Biochemist: The target is an AlpA family phage regulatory protein from Burkholderiales bacterium, possibly just one domain of it, and the binder is a 94-residue helical minibinder. Here are the two chains we start from.
Target sequence: MDALLRTPEVLTWYPKGKSAFYVDVRDGLFPAPVRLGLRSVAWPASEVEAIVQARIRGATDAEIRDLVRELHAKRLTAGLEREAA
Starting binder: NELKRIIKLFKKEIKKAAGEAEPSESVKKFIKKLLKALEEIEKNPDITKEDLEDIIDEKFLEFLEKVGKDPKAKKDIKIVTKLMDKFWEIVENQ

This is the structural model for those sequences.
């Protein structure tokens, strides 16, 4: 089961300054947020983990942008890929 | 209270940003949205410090999305980012 993380929670895993983090989102180096309402955004925990692990592996910016595109594409089927128990 | 002090200090930084350089239309529009949001927050006594951050952060994300990949937006992003860094510093220090 995936969880949705608010910005402060994301930054415990992805320790950048807030402005640098939001610019990474704009630059395609971090996934775009999921909107929770009029004023709230969050990120799937699995996606945050994927980006952090890619950084640990030494992925290039180009590789990170590819990963972000893949993560966004996977959102279209979130929760629909698994067989119901 | 802390919320009123944060808003007062942030308005001061917004005014400095608007006055130090002739801002582009994109930056002017962002500043207008910030001031409108702050005015609305001031009218609602139940708004928390966390709510203030969420509201202002959303305005910044909206700005970044709107300016997109326009190469002319690099200067605008730098100006707005500097203003946002000051906001978060103010929030942290209160």
């Amino acid at each position: 089961m995936d969880a949705l993380l608010r910005t402060p929670e994301v930054l415990t895993w992805y320790p950048k300054g807030k402005s640098a983090f939001y610019v990474d989102v704009r630059d395609g180096l971090f996934p775009a947020p999921v909107r929770l309402g009029l004023r709230s955004v969050a990120w799937p925990a699995s996606e945050v983990e994927a980006i952090v692990q890619a950084r640990i592996r030494g992925a290039t910016d180009a590789e990170i942008r590819d990963l972000v595109r893949e993560l966004h594409a996977k959102r279209l089927t979130a929760g629909l890929e698994r067989e119901a128990a | 209270n802390e919320l009123k002090r944060i808003i007062k200090l942030f308005k001061k930084e917004i005014k400095k940003a608007a006055g130090e350089a002739e801002p582009s239309e994109s930056v002017k529009k962002f500043i207008k949205k910030l001031l409108k949001a702050l005015e609305e927050i001031e009218k609602n006594p139940d708004i928390t410090k966390e709510d203030l951050e969420d509201i202002i952060d959303e305005k910044f994300l909206e700005f970044l999305e709107k300016v997109g990949k326009d190469p002319k937006a690099k200067k605008d992003i730098k100006i707005v980012t500097k203003l946002m860094d000051k906001f978060w510093e103010i929030v942290e220090n209160q």
Where on the target does the binder sit?

Structural biologist: Mostly on one helix, whose exposed face offers K18, S19, Y22, V23 and R26. Loops add R6, R35, L38, R39, S40 and V41. It is a strongly positive surface with an aromatic ring, Y22, in the middle. The binder covers it mainly with its third helix. There D54 pairs with the target's R6, E53 and D57 with K18, and E58 and E65 with R35, while F60, L61 and L64 pack against Y22. From the fourth helix, D85 hydrogen-bonds to S19 and W88 lies over K18, S19 and Y22. Keep in mind that the structures and the binding outcomes here are all computed; none has been measured.

Biochemist: Round one is L64Y, on the third helix. What does the larger, aromatic side chain do?

Structural biologist: Predicted binding is reduced, so L64 stays. In the working design, L64 packs on the target's Y22 and R26. With Y64, the model no longer settles on a trustworthy arrangement of the two proteins. Perhaps the bulkier ring, with its polar hydroxyl, doesn't suit a space that leucine fills.

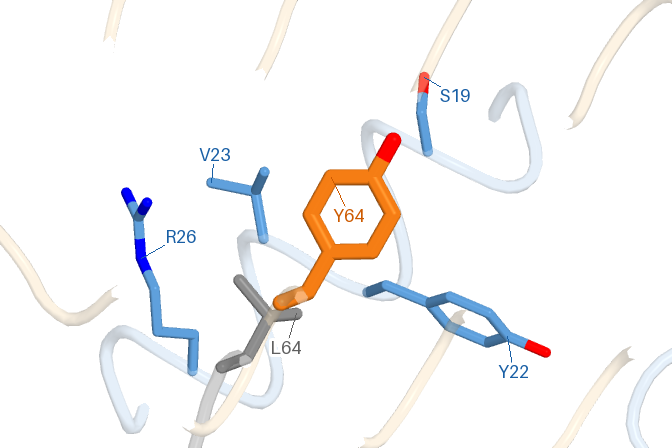
Close-up of L64Y, with the old side chain in gray, the new one in orange and the target's S19, Y22, V23 and R26 in blue. In every panel, a dashed line is a polar contact in that particular model; the text follows the consensus of the predictions, so the two can differ.

Biochemist: Round two is A21P, in a loop of the binder. Does it matter?

Structural biologist: It is predicted to be neutral, and the working design keeps A21. Neither the alanine nor the proline has a lasting contact with the target. That probably explains the result: proline stiffens the chain, but here it does so away from the interface.

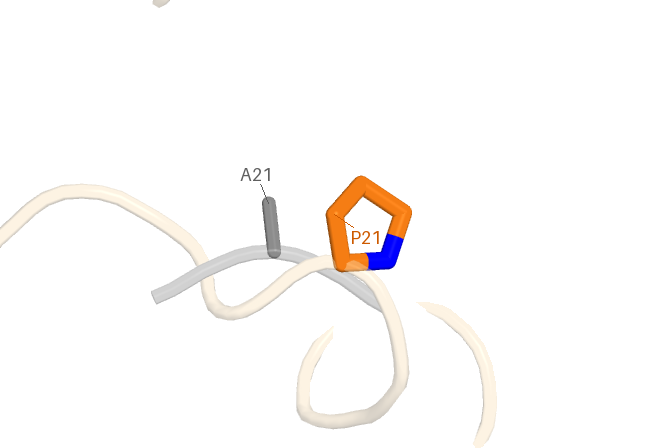
Close-up of A21P, with no target residue near enough to be drawn.

Biochemist: Round three moves to the fourth helix with D85Y. What happens when an acid becomes an aromatic?

Structural biologist: Predicted affinity decreases sharply, and D85 is retained. The aspartate hydrogen-bonds to the target's S19, and once tyrosine replaces it the predicted complex loses its definition. The likely reason is size: tyrosine is much larger than the small acid that sits beside this small serine.

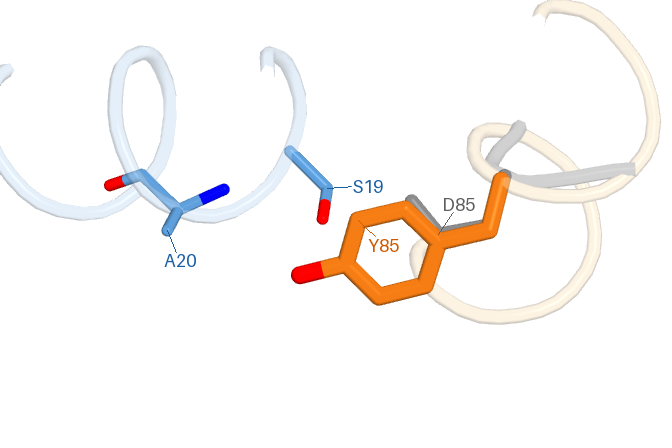
Close-up of D85Y, the variant laid onto the earlier design's pose, with the target's S19 and A20.

Biochemist: Round four is E53D, on the third helix. The charge is the same but the side chain is shorter. Is that enough?

Structural biologist: Predicted binding is essentially unchanged, and E53 stays in the working design. Both acids form a salt bridge with the target's K18, so keeping the negative charge seems to be what counts. L61 also picks up contacts with the target's V25 and P33 in this model, with no visible benefit.

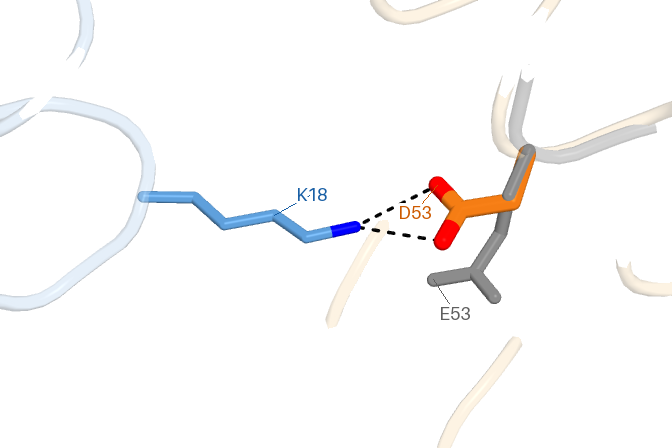
Close-up of E53D beside the target's K18.

Biochemist: Round five returns to position 64 with L64Q. How does a polar side chain do there?

Structural biologist: It is expected to hurt, and badly, so the leucine remains. L64 rests against the target's Y22 and R26, and with Q64 the model can't place the binder with any certainty. Glutamine is about as long as leucine but polar, which suggests that this spot calls for a greasy side chain.

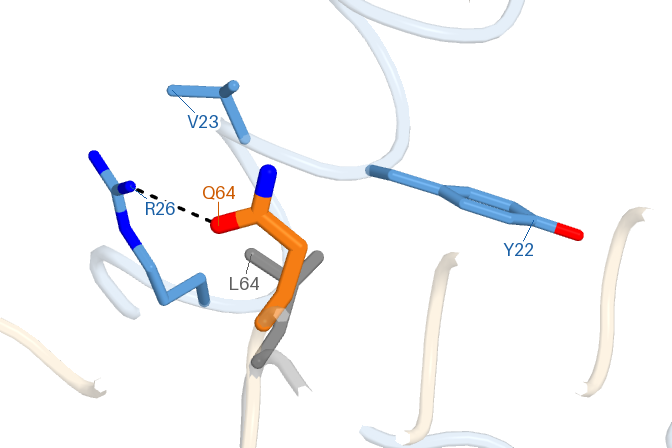
Close-up of L64Q with the target's Y22, V23 and R26.

Biochemist: Round six is D57W, in the middle of the third helix. Can a large aromatic work next to Y22?

Structural biologist: Predicted affinity goes down, and D57 is kept. The aspartate does several jobs at once: a salt bridge with the target's K18, plus a hydrogen bond and packing against Y22. Tryptophan has no negative charge to offer the lysine, which may be why the predicted docking becomes unreliable.

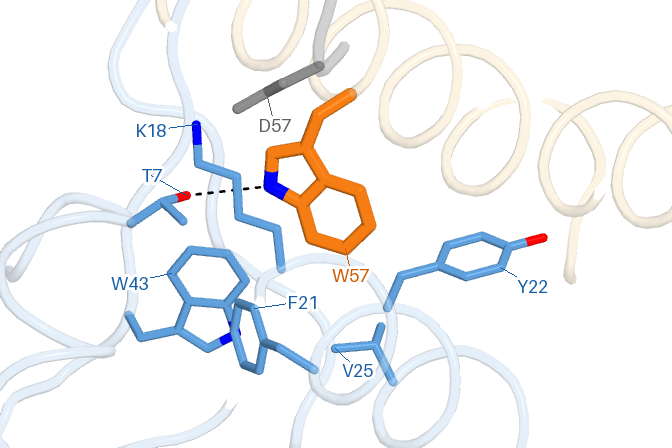
Close-up of D57W with the target's T7, K18, F21, Y22, V25 and W43.

Biochemist: Round seven is T81S, on the fourth helix. It removes a single methyl group. Does that register?

Structural biologist: It does: the mutation is predicted to be beneficial, and S81 enters the working design. The contacts don't tell us why. Threonine only grazes the target's S19 and V23, and serine does just the same, so I would leave the cause open.

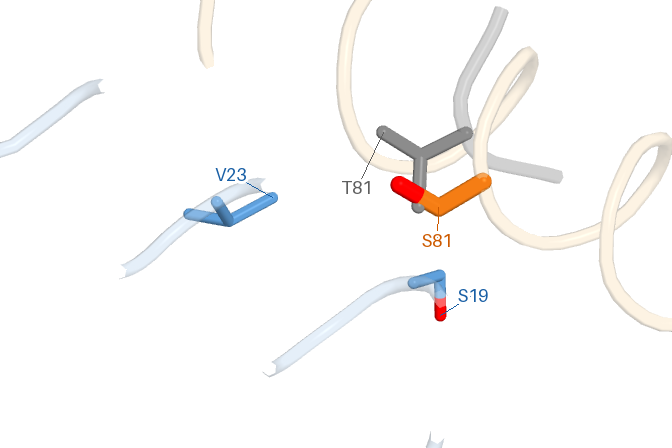
Close-up of T81S with the target's S19 and V23.

Biochemist: Round eight is I77W, one helical turn before S81. What does the bigger side chain do?

Structural biologist: Predicted binding falls steeply, and I77 stays. The isoleucine packs on the target's R26, while the tryptophan variant gives no dependable complex. A plausible reason is bulk, since tryptophan is far larger than isoleucine and may not fit between the two proteins.

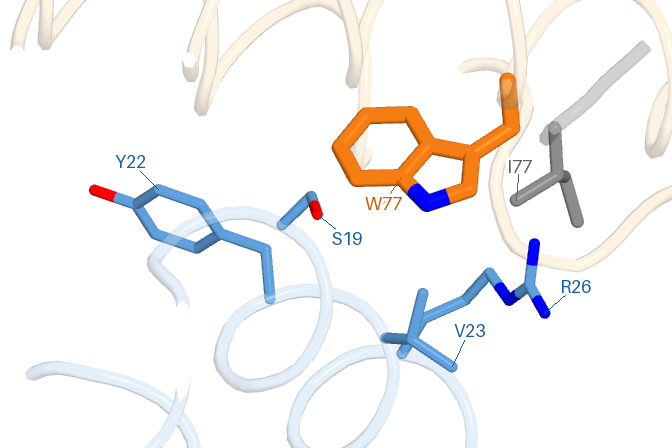
Close-up of I77W with the target's S19, Y22, V23 and R26.

Biochemist: Round nine is V67M, in the loop that follows the third helix. What changes?

Structural biologist: Predicted binding is improved, and M67 joins S81 in the working design. V67 makes only marginal contact with the target's R26. In the new model, residue 67 forms a hydrogen bond to R26 through its backbone. The methionine side chain isn't making that bond, so its role is probably indirect, perhaps by letting the loop settle closer.

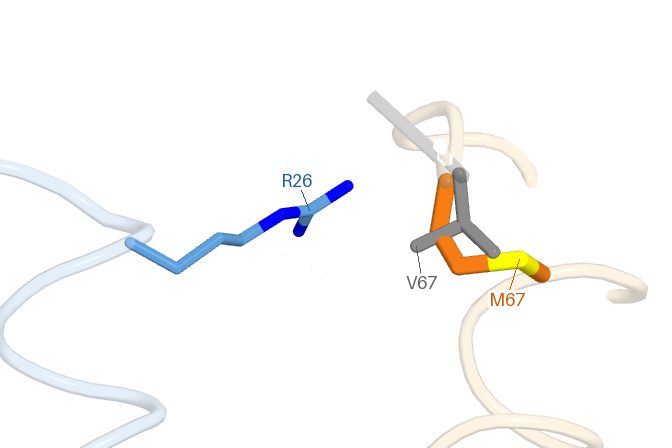
Close-up of V67M beside the target's R26.

Biochemist: Round ten tries D57W again, now with S81 and M67 in place. Is the answer the same?

Structural biologist: The direction is the same and the drop is larger: the mutation is predicted to be strongly deleterious. D57 still has its salt bridge with the target's K18 and its hydrogen bond and packing with Y22, and W57 again leaves the model without a clear binding mode. Losing the negative charge beside a lysine remains the simplest explanation.

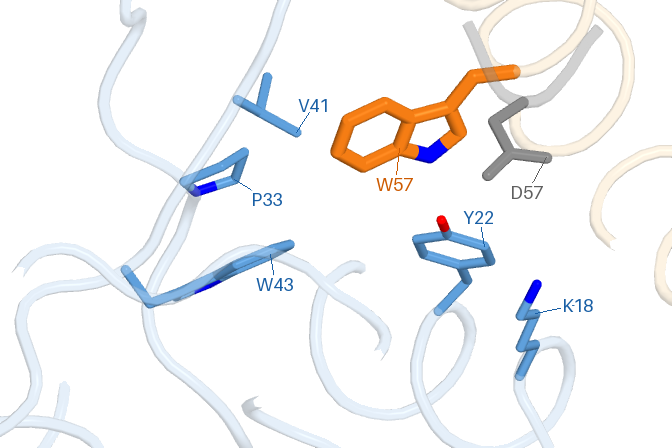
Close-up of D57W in the updated design, with the target's K18, Y22, P33, V41 and W43.

Biochemist: Round eleven is F60W, one aromatic for another on the third helix. Does the swap hold up?

Structural biologist: No, it is expected to hurt a great deal, and F60 stays. The phenylalanine packs on the target's S19 and Y22, and with tryptophan the pairing is no longer predicted with confidence. Both side chains are aromatic, so the extra size of tryptophan is the likelier problem.

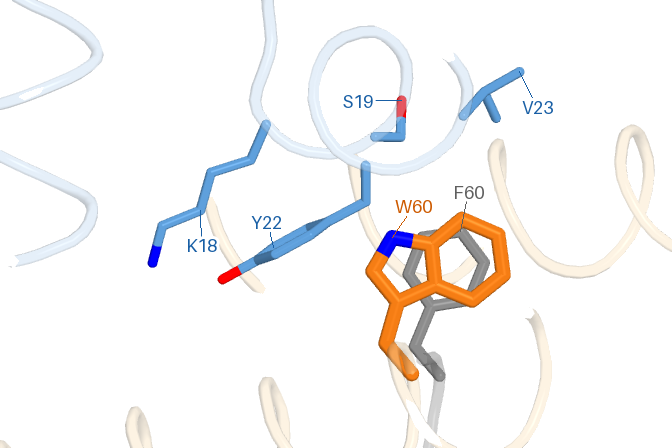
Close-up of F60W with the target's K18, S19, Y22 and V23.

Biochemist: Round twelve goes back to the loop with M67Y. How does tyrosine compare with methionine?

Structural biologist: Much worse: predicted affinity decreases by a large margin, and M67 is kept. The backbone hydrogen bond from residue 67 to the target's R26 disappears, and Y67 finds no stable contact of its own. K69 now packs on R26, which doesn't make up for it. Perhaps the rigid ring is harder to accommodate here than methionine's flexible chain.

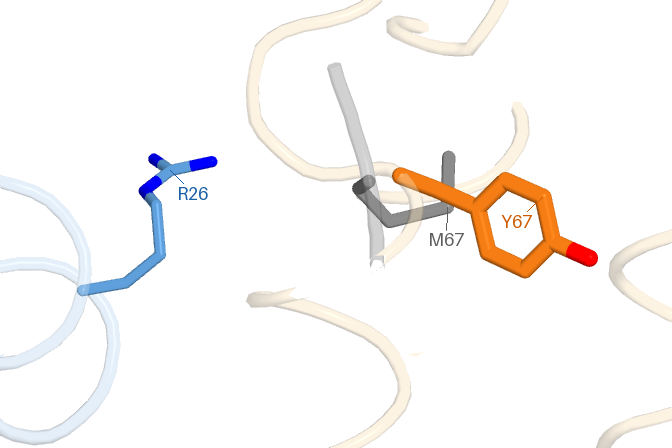
Close-up of M67Y beside the target's R26.

Biochemist: Round thirteen is L64N, another polar choice at 64. What does it do in the current design?

Structural biologist: Predicted binding is greatly reduced, so L64 holds its place. By now the leucine packs on the target's Y22, V23 and R26, and its backbone hydrogen-bonds to R26. With asparagine, no credible complex emerges. Asparagine is both shorter and polar, so it can't replace leucine's greasy contact.

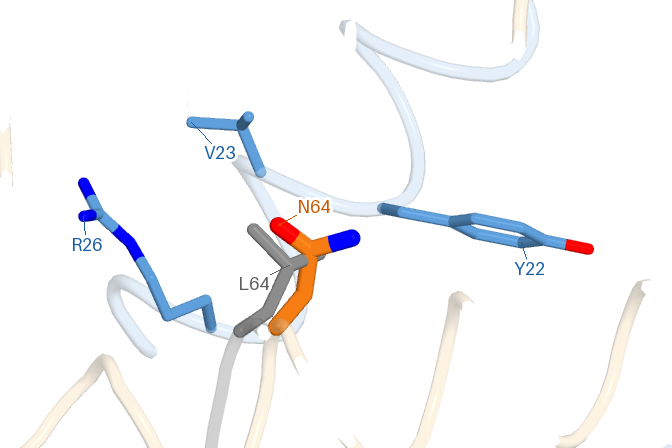
Close-up of L64N with the target's Y22, V23 and R26.

Biochemist: Round fourteen is L64F, which stays greasy but adds a ring. Is that better suited?

Structural biologist: It is predicted to be strongly deleterious too, and L64 remains. This time there is a pose to examine. F64 still packs on the target's Y22 and V23, but its contacts with R26 are gone, as is M67's backbone hydrogen bond to R26. E50 loses a salt bridge with R6, and F60 no longer reaches S19. New contacts from L61, E65 and M84 don't compensate. The ring's bulk may be shifting the binder slightly.

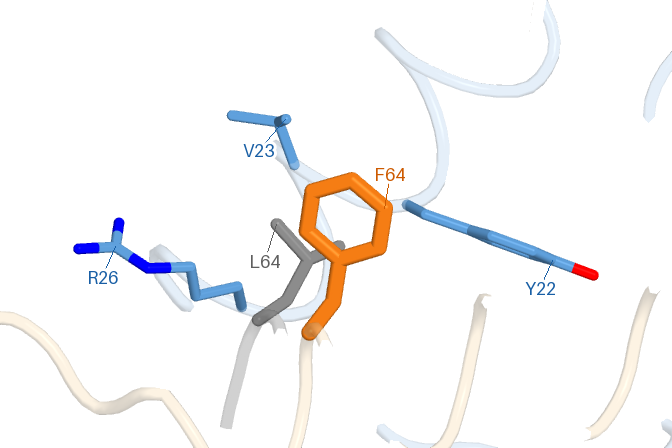
Close-up of L64F with the target's Y22, V23 and R26.

Biochemist: Round fifteen is L64D. The surface is rich in positive charge, so what does an acid do at 64?

Structural biologist: Predicted affinity drops heavily, and the leucine stays once more. Although R26 is close by, the aspartate variant yields no convincing complex, and leucine's packing on the target's Y22, V23 and R26 has no replacement. A nearby arginine evidently isn't enough; a short, charged side chain is a poor match for the greasy part of this contact.

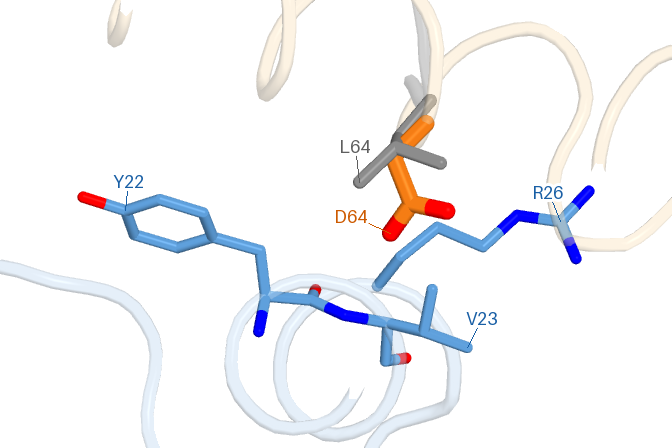
Close-up of L64D, the variant laid onto the earlier design's pose, with the target's Y22, V23 and R26.

Biochemist: Round sixteen is L61R, on the third helix. It puts a positive charge on a binder that faces a positive surface. What is the result?

Structural biologist: The mutation is expected to help, and R61 joins S81 and M67 in the working design. L61 packs on the target's Y22; R61 does so as well and also reaches V41. Nearby, E58 gains packing and a salt bridge with the target's R39. My inference is that arginine's long, partly greasy chain can cover more surface than leucine.

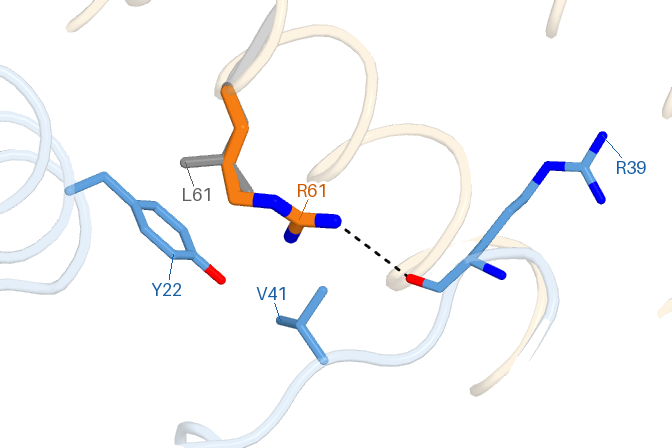
Close-up of L61R with the target's Y22, R39 and V41.

Biochemist: Round seventeen is E40K, on the second helix. Does reversing that charge carry through to the interface?

Structural biologist: Predicted binding stays about level, and E40 is kept. Neither side chain has a lasting contact with the target. The model does lose E58's contacts with the target's R39, yet the outcome hardly moves, so those contacts may matter less than they appear to.

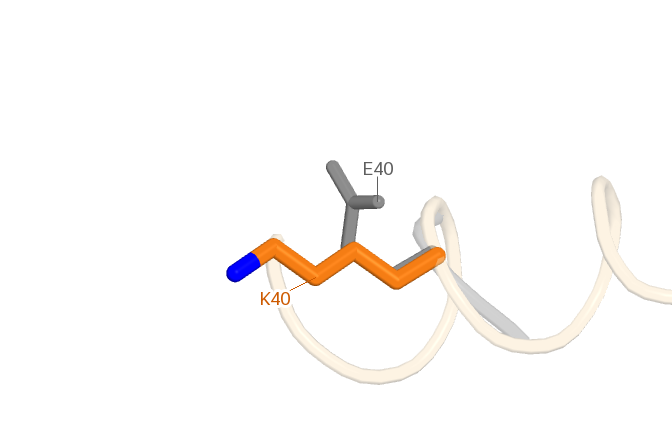
Close-up of E40K, with no target residue near enough to be drawn.

Biochemist: Round eighteen is K74E, on the fourth helix, a charge reversal in the other direction. What does it do?

Structural biologist: It makes no real difference to predicted affinity, and K74 stays. Lysine and glutamate alike sit clear of the target, which fits a neutral result.

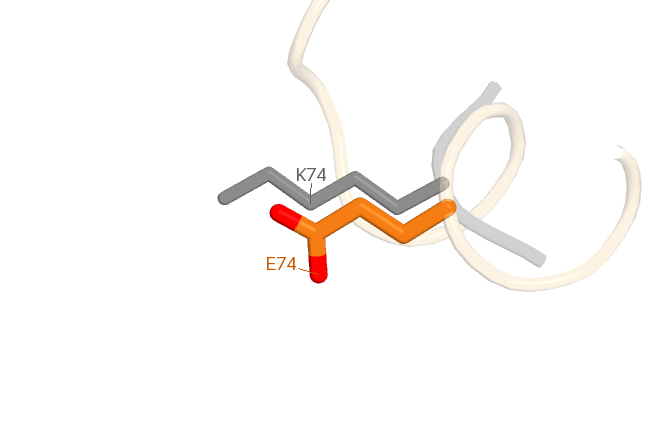
Close-up of K74E, with no target residue near enough to be drawn.

Biochemist: So which design comes out best overall?

Structural biologist: The one carrying T81S, V67M and L61R together. Its predicted binding is far better than the starting design's, and its modelled interface is confident.
Final binder: NELKRIIKLFKKEIKKAAGEAEPSESVKKFIKKLLKALEEIEKNPDITKEDLEDIIDEKFREFLEKMGKDPKAKKDIKIVSKLMDKFWEIVENQ

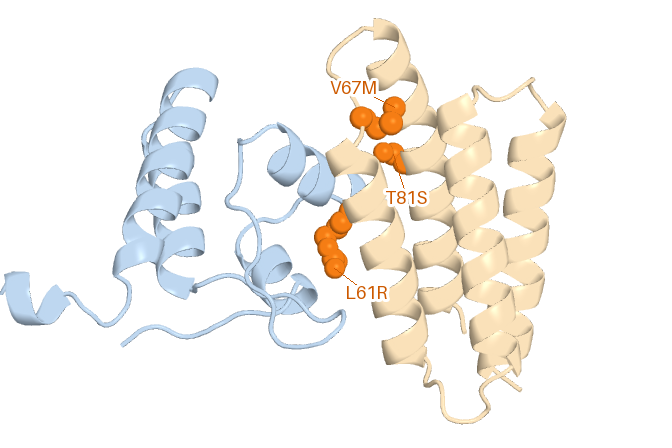
The whole final complex, with the target in pale blue, the binder in pale orange and the side chains that differ from the start as orange spheres.

Biochemist: What does this target want from a binder, then?

Structural biologist: The predictions favor a greasy center with acids around it. Position 64 is the clearest case: leucine, lying against the target's Y22, V23 and R26, outranks tyrosine, phenylalanine, glutamine, asparagine and aspartate. So avoid both rings and polar groups there. F60 should stay phenylalanine rather than tryptophan, and I77 isoleucine rather than tryptophan, though each rests on one substitution.

Biochemist: And the charged positions?

Structural biologist: Keep an acid at 57, facing the target's K18 and Y22; tryptophan fails there twice. At 53, either acid serves. D85, beside S19, shouldn't become tyrosine. D54 with R6, I55 with R39, and W88 over K18, S19 and Y22 also belong to the final interface, but they are never varied, so their importance is assumed rather than tested.

Biochemist: What about the three positions that change?

Structural biologist: At 61, a long arginine that reaches Y22 and V41 is favored over leucine, so a positive charge isn't ruled out even here. At 67, methionine is favored over valine and tyrosine, alongside a backbone hydrogen bond to R26. At 81, serine is favored over threonine for reasons the contacts don't show. Positions 21, 40 and 74, away from the target, tolerate the single changes tried, so they are unlikely places to look for gains in predicted binding.